# Minibinder replacements against a SnoaL-like domain-containing protein from Burkholderia

Target sequence: MDREQRDEASRRWIQAAAQTPEAQALIALGWQVVSPYGYSHASGWTIERCKIDGEWRTLLWKGLHIYDRFPDPEAAATHHADLTLDRS

Starting binder: NKEIEKYIQGLQMVLPGIANPFGFGEASKILEKILKKILKKTKNKEIKKTAKEIIKIAKKIEKDPKKKEELIPELLYKIRILMMLLDEQ

Predicted complex (target, then binder):
Amino acid sequence: MDREQRDEASRRWIQAAAQTPEAQALIALGWQVVSPYGYSHASGWTIERCKIDGEWRTLLWKGLHIYDRFPDPEAAATHHADLTLDRS
Amino acid sequence: NKEIEKYIQGLQMVLPGIANPFGFGEASKILEKILKKILKKTKNKEIKKTAKEIIKIAKKIEKDPKKKEELIPELLYKIRILMMLLDEQ
């Protein structure tokens, strides 16, 4: 597989990750799918499904630092939206 | 501080490749080079511990590629923890 084929396969893989109900809910809230594990927002915040000590966790990151953990990415994105509204 | 920012930027640049099955091999090589430089220069015990844990996970994946999907979520988490620790320097 050459570089161009690998890049196209990667794009298709990301597109497939974006088709899940979870990913669609995040996109509707303004998030971009960056991998099957993670989402980014224009604000510089990210959401990532992580494995910590053998257990799945969803983390909300403010830049390089952990803000809090959540049951799933939609909960994290909803909380982020609430924080943005409260501050304005 | 500029050197630490370089390490953080390098780690951020490899994250998409680590998560991507089609890019992991190249990304993991770059990751290991960055981690070795950090290990040579840091005196922070937690940064050393985290960098060593990342190398250990990456080597597990190299030895048994079937474990890649199992180990990537932990690997990504520790890389991000390392970036957080570096930023606190």

All structures and binding outcomes here are computational predictions, not experimental measurements.

## Round 1: Phe22Tyr/Glu62Gln

With Phe22Tyr/Glu62Gln, predicted binding rises. In the binder's loop, Tyr22 keeps phenylalanine's contacts with target Met1, Ala9 and Trp13 while adding a hydroxyl to the ring. Position 62, in helix 3, has no lasting target contact before or after. The contacts don't explain the gain, but both replacements carry forward.

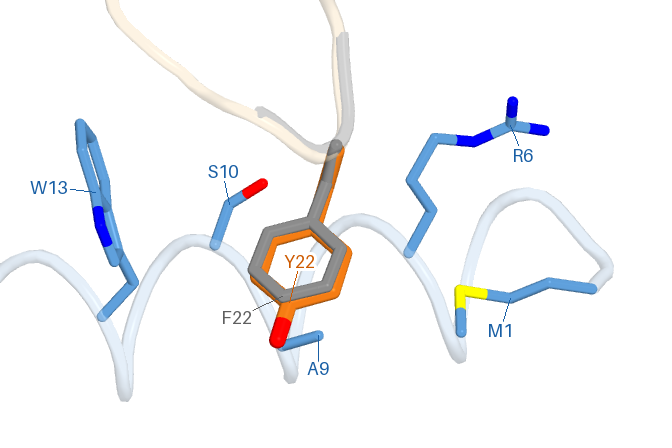
Phe22Tyr (old side chain gray, new orange) beside target Met1, Ala9 and Trp13 (blue). Here and below, any dashes link polar atoms that lie close in one sampled model; the discussion ignores those that don't recur across predictions.

## Round 2: Leu76Val/Arg80His

Carrying Leu76Val/Arg80His, the binder is predicted to interact far more weakly than the best design so far, and has no reliable bound position. In helix 4, Leu76 rests against target Tyr37, while Arg80 hydrogen-bonds to target Thr46, forms a salt bridge with Glu48 and lies against Trp61. Valine is shorter than leucine, and histidine lacks arginine's reach and dependable charge, so either could be responsible.

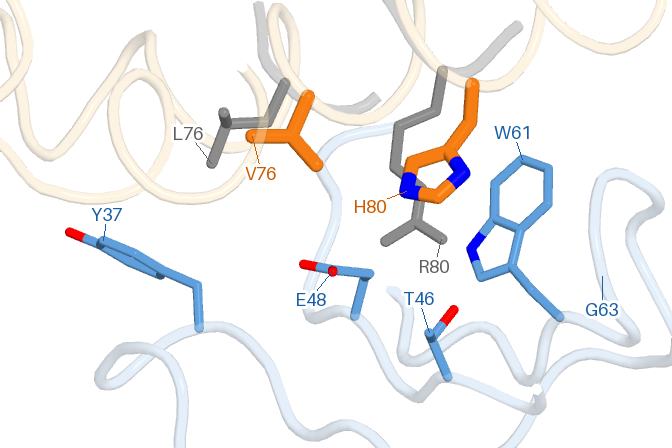
Leu76Val/Arg80His with target Tyr37, Thr46, Glu48 and Trp61.

## Round 3: Tyr22Asn/Asp87Arg

Against the best design so far, Tyr22Asn/Asp87Arg is judged a far worse binder in the model. Asn22 only grazes the target's first helix and loses Trp13. In helix 4, Arg87 still touches target Leu64 but lacks aspartate's hydrogen bond to His65. Losing an aromatic surface and a hydrogen-bond acceptor may both hurt.

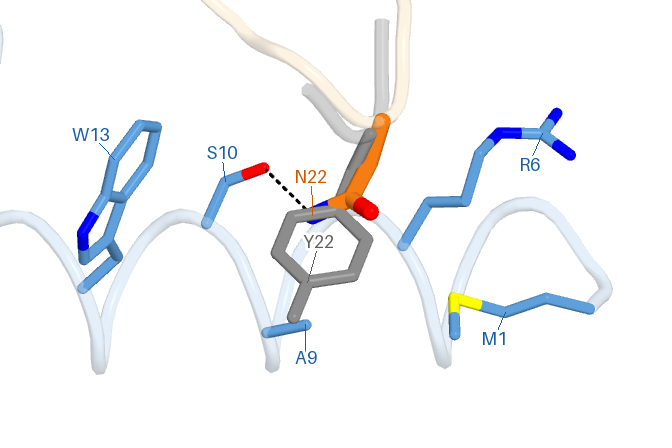
Tyr22Asn near target Met1, Arg6, Ala9, Ser10 and Trp13.

## Round 4: Asn20Leu/Leu76Gln

With Asn20Leu/Leu76Gln in place, the binder is expected to bind worse. Loop residue Asn20 hydrogen-bonds to target Ser10 and touches Trp13; leucine cannot make that bond and meets Ile14 instead. Gln76 trades contact with target Tyr37 for a hydrogen bond to Glu48. Binder Tyr22 also leaves Trp13, and new contacts elsewhere apparently don't compensate.

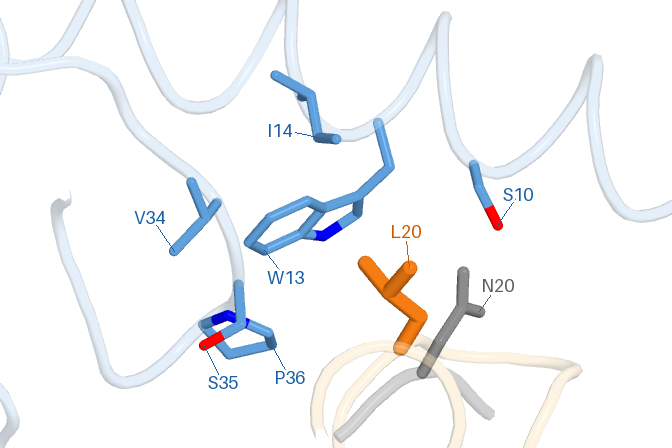
Asn20Leu beside target Ser10, Trp13 and Ile14.

## Round 5: Arg80Glu/Ile81Phe

The thing to know about Arg80Glu/Ile81Phe is that it greatly weakens the predicted interaction. No dependable complex emerges. Glutamate would put a negative charge where arginine pairs with target Glu48, which suggests repulsion. Phenylalanine adds bulk next door, where Ile81 only brushes target Trp61 and Ile66.

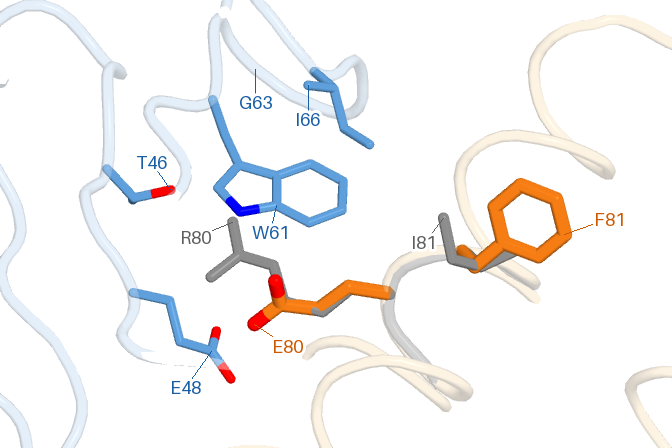
Arg80Glu/Ile81Phe overlaid on the earlier pose, near target Glu48, Trp61 and Ile66.

## Round 6: Pro21Phe/Tyr77Trp

Pro21Phe/Tyr77Trp makes modelled binding drop sharply. In the loop, Phe21 keeps target Trp13 and adds Tyr37. In helix 4, Trp77 keeps tyrosine's contacts with target Cys50, Ile52, Leu59 and Trp61 and adds Ile66. Binder Asn20, however, loses Trp13. The contacts explain little here; perhaps the loop needs proline's rigidity, or the larger rings fit awkwardly.

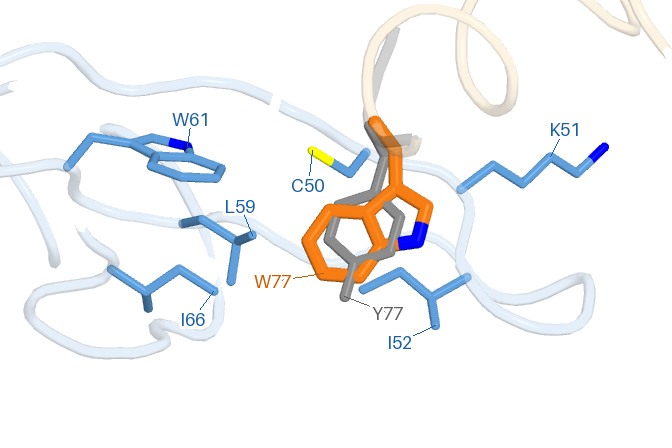
Tyr77Trp among target Cys50, Ile52, Leu59, Trp61 and Ile66.

## Round 7: Tyr77Met/Arg80Ser

Carrying Tyr77Met/Arg80Ser, the binder forms a much weaker predicted interaction, and its placement is uncertain. Methionine offers no flat ring to the hydrophobic patch on the target's strands, and serine is short and uncharged, a poor partner for target Glu48. Two neighboring anchors probably go at once.

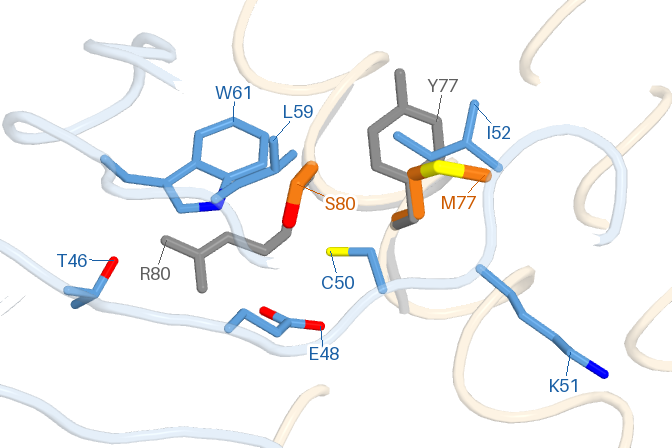
Tyr77Met/Arg80Ser overlaid on the earlier pose, near target Glu48, Cys50, Leu59 and Trp61.

## Round 8: Ile8Gln/Arg80Ile

The Ile8Gln/Arg80Ile variant is judged far worse in predicted binding. In helix 1, Gln8 keeps contact with target Leu64 and adds a hydrogen bond to its backbone. Ile80 touches only target Cys50, losing all of arginine's partners. The binder shifts, with helix 1 gaining contacts around target Gly63 and Leu64 while binder Ile72 and Pro73 leave target Tyr37. Those gains seem a poor exchange for helix 4's grip.

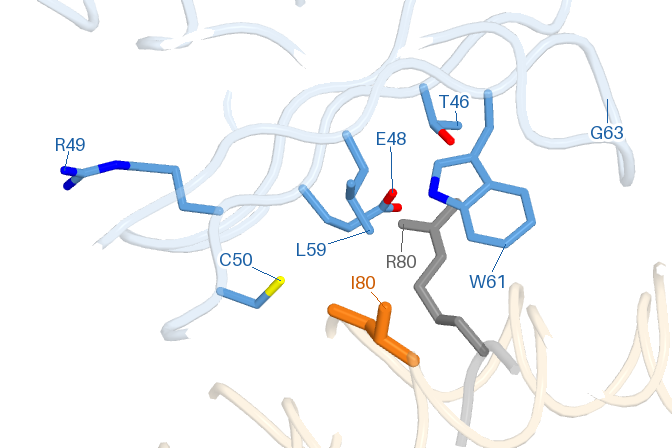
Arg80Ile with target Thr46, Glu48, Cys50 and Trp61.

## Round 9: Gln12Ile/Glu74Ala

With Gln12Ile/Glu74Ala, the binder likely binds worse, according to the model. In helix 1, Gln12 skims target Leu64, whereas isoleucine makes no consistent contact. Position 74, in helix 4, stays marginally in touch with target Lys51. Removing a negative charge near that lysine might matter, but such faint contacts settle little.

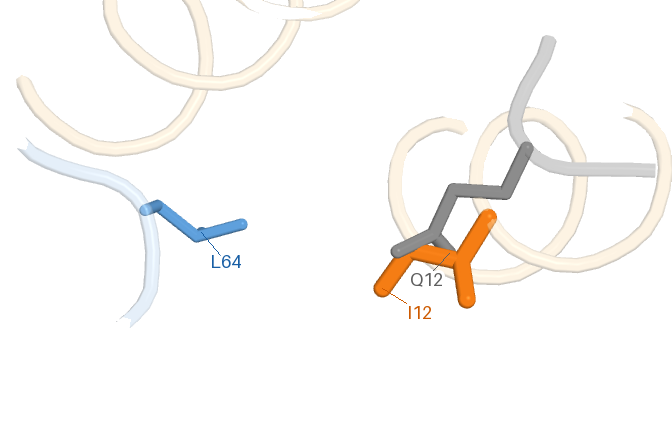
Gln12Ile beside target Leu64.

## Round 10: Glu26Phe/Arg80Leu

Glu26Phe/Arg80Leu greatly weakens the computed interaction, leaving no trustworthy binding geometry. Glu26, in helix 2, has no stable target contact to lose at this stage. Leucine at 80 is hydrophobic but cannot bond to target Thr46 or Glu48, making it the likelier cause, though Phe26 may contribute.

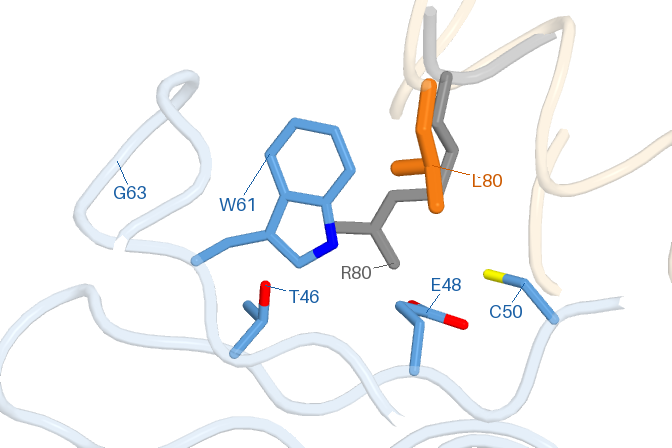
Arg80Leu near target Thr46, Glu48 and Trp61.

## Round 11: Tyr77Asp/Met83Phe

With Tyr77Asp/Met83Phe, predicted binding falls steeply, and the binder cannot be placed with confidence. Aspartate would bring a small, charged group to the hydrophobic patch tyrosine covers, where shedding water is probably costly. Further along helix 4, a rigid ring replaces the flexible Met83 against target Leu64.

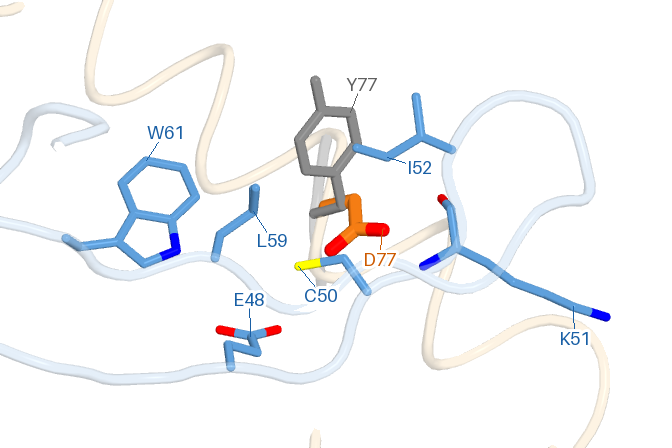
Tyr77Asp overlaid on the earlier pose, near target Cys50, Ile52, Leu59 and Trp61.

## Round 12: Gly23Tyr/Met84Gln

Carrying Gly23Tyr/Met84Gln, the binder forms a stronger predicted interaction than the best design so far. Loop residue Gly23 has no lasting target contact, whereas tyrosine lies against target Arg6 and Ser10 and hydrogen-bonds to Asp7. In helix 4, Gln84 keeps methionine's contact with target His65, and its amide adds a hydrogen bond to the Ile66 backbone.

Binder Tyr22 and Glu26 also engage target Arg6, the latter through a salt bridge, and binder Pro73 reaches target Cys50. Both sites plausibly contribute, and both replacements carry forward.

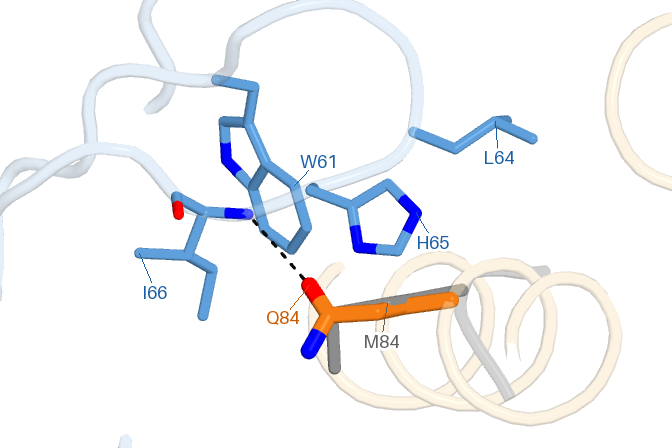
Met84Gln with target Leu64, His65 and Ile66.

## Round 13: Ala19Pro/Ile72Ala

Ala19Pro/Ile72Ala is judged about equivalent in predicted binding. At the end of helix 1, proline turns alanine's glancing contacts with target Trp13, Ser35 and Tyr37 into firmer ones. In helix 4, Ala72 loses isoleucine's contact with Tyr37. The effects may cancel, or both may be small. Neither replacement is kept.

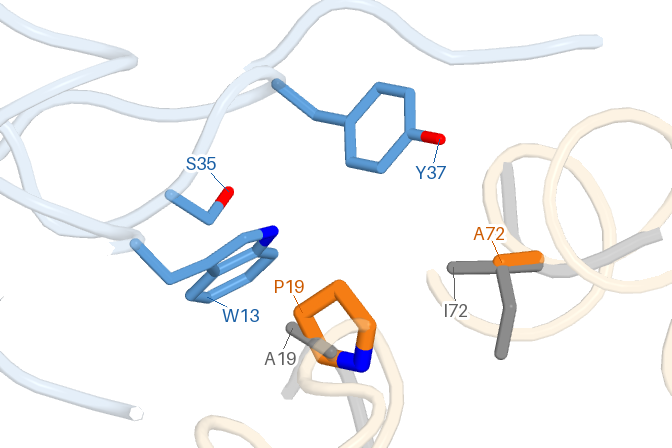
Ala19Pro/Ile72Ala near target Trp13, Ser35 and Tyr37.

## Round 14: Glu70Asp/Ile72Ala

With Glu70Asp/Ile72Ala in place, the binder is expected to bind about the same. In helix 4, Asp70 forms a salt bridge with target Lys51, which glutamate only brushes, and this time Ala72 still touches target Tyr37. The bridge brings no evident net gain, and position 72 appears forgiving. The round 12 design stays.

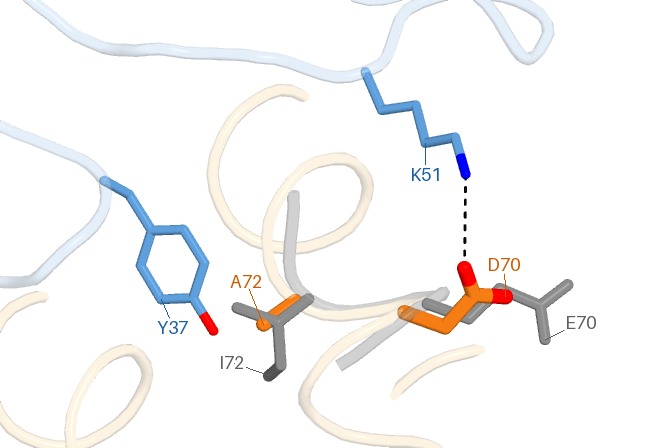
Glu70Asp/Ile72Ala with target Tyr37 and Lys51.

## Round 15: Arg80Lys/Gln84Met

What Arg80Lys/Gln84Met does is weaken the predicted interaction greatly. Lysine retains the hydrogen bond to target Thr46, the salt bridge with Glu48 and contact with Trp61. Met84 still touches target His65 but cannot bond to the Ile66 backbone. Binder Gln12, Pro73 and Glu88 also lose contacts.

Methionine was tolerated at 84 earlier, so arginine's broad, flat guanidinium group may offer something lysine's amine cannot. The pairing leaves that unproven.

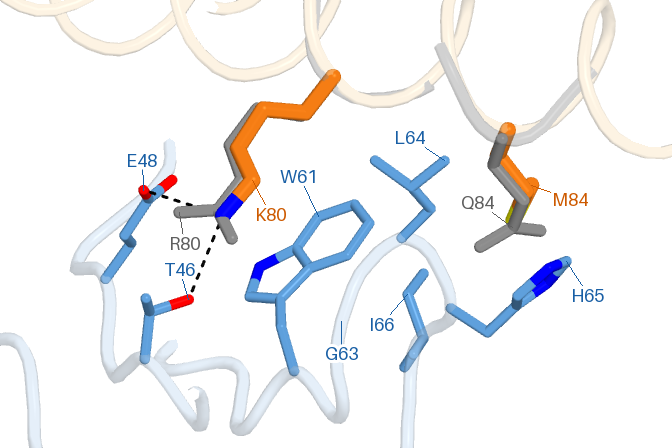
Arg80Lys/Gln84Met with target Thr46, Glu48, Trp61, His65 and Ile66.

## Round 16: Asn44Asp/Ile54Ala

With Asn44Asp/Ile54Ala, binding drops in the model. Neither loop position 44 nor helix 3 position 54 makes sustained target contact, before or after, although binder Gln12 loses target Leu64. The cause may be indirect, such as the smaller alanine loosening the binder's fold.

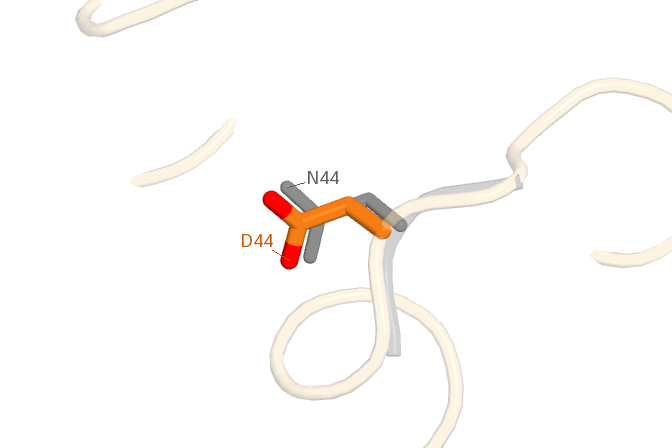
Asn44Asp, with no target residue close enough to draw.

## Round 17: Glu70Ile/Pro73Lys

Carrying Glu70Ile/Pro73Lys, the binder has a far weaker predicted interaction and no credible docked arrangement. Early in helix 4, Pro73 nestles among target Tyr37, Cys50, Lys51 and Trp56. A long, positive lysine could crowd that spot and repel Lys51, just as Ile70 removes a nearby negative charge.

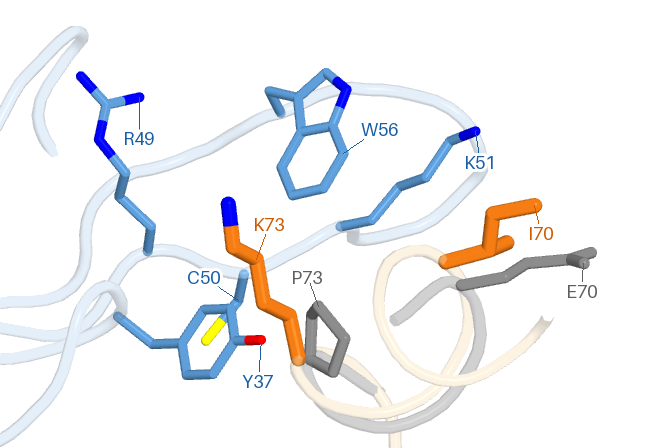
Glu70Ile/Pro73Lys near target Tyr37, Cys50, Lys51 and Trp56.

## The resulting design

The best design overall comes from round 12 and carries Phe22Tyr/Gly23Tyr/Glu62Gln/Met84Gln. It is predicted to bind far better than the start, with a confidently modelled interface.

Final sequence: NKEIEKYIQGLQMVLPGIANPYYFGEASKILEKILKKILKKTKNKEIKKTAKEIIKIAKKIQKDPKKKEELIPELLYKIRILMQLLDEQ

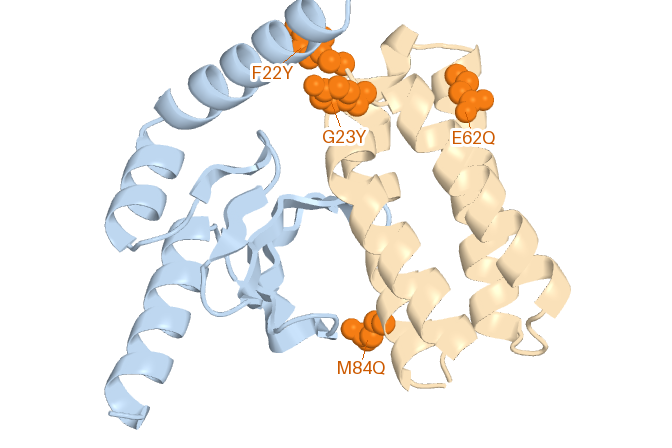
The final complex, with the target pale blue, the binder pale orange and side chains that differ from the start as orange spheres.

## What this target wants

Because replacements came in pairs, preferences at single positions are inferences. In binder helix 4, the predictions favor arginine at 80, facing target Thr46, Glu48 and Trp61; every variant that replaces it fares far worse, even with lysine. They also favor tyrosine at 77 on the hydrophobic strand surface, compact proline at 73 and leucine at 76 against target Tyr37. Polar Gln84 and Asp87 suit the target's Ile66 backbone and His65, while binder Ile8 and Met83 cover target Leu64.

In the binder's loop, the predictions favor Asn20 for its hydrogen bond to target Ser10, Pro21 against Trp13, and tyrosines at 22 and 23 along the target's first helix. Binder Glu26 supplies a negative partner for target Arg6. Positions 19 and 72 look more tolerant.

The predictions argue against charge on the hydrophobic patch, like charges opposite target Glu48 or Lys51, and giving up an established hydrogen bond for extra nonpolar contact. They also caution against assuming that bigger rings fit better, or that residues away from the interface are free to change.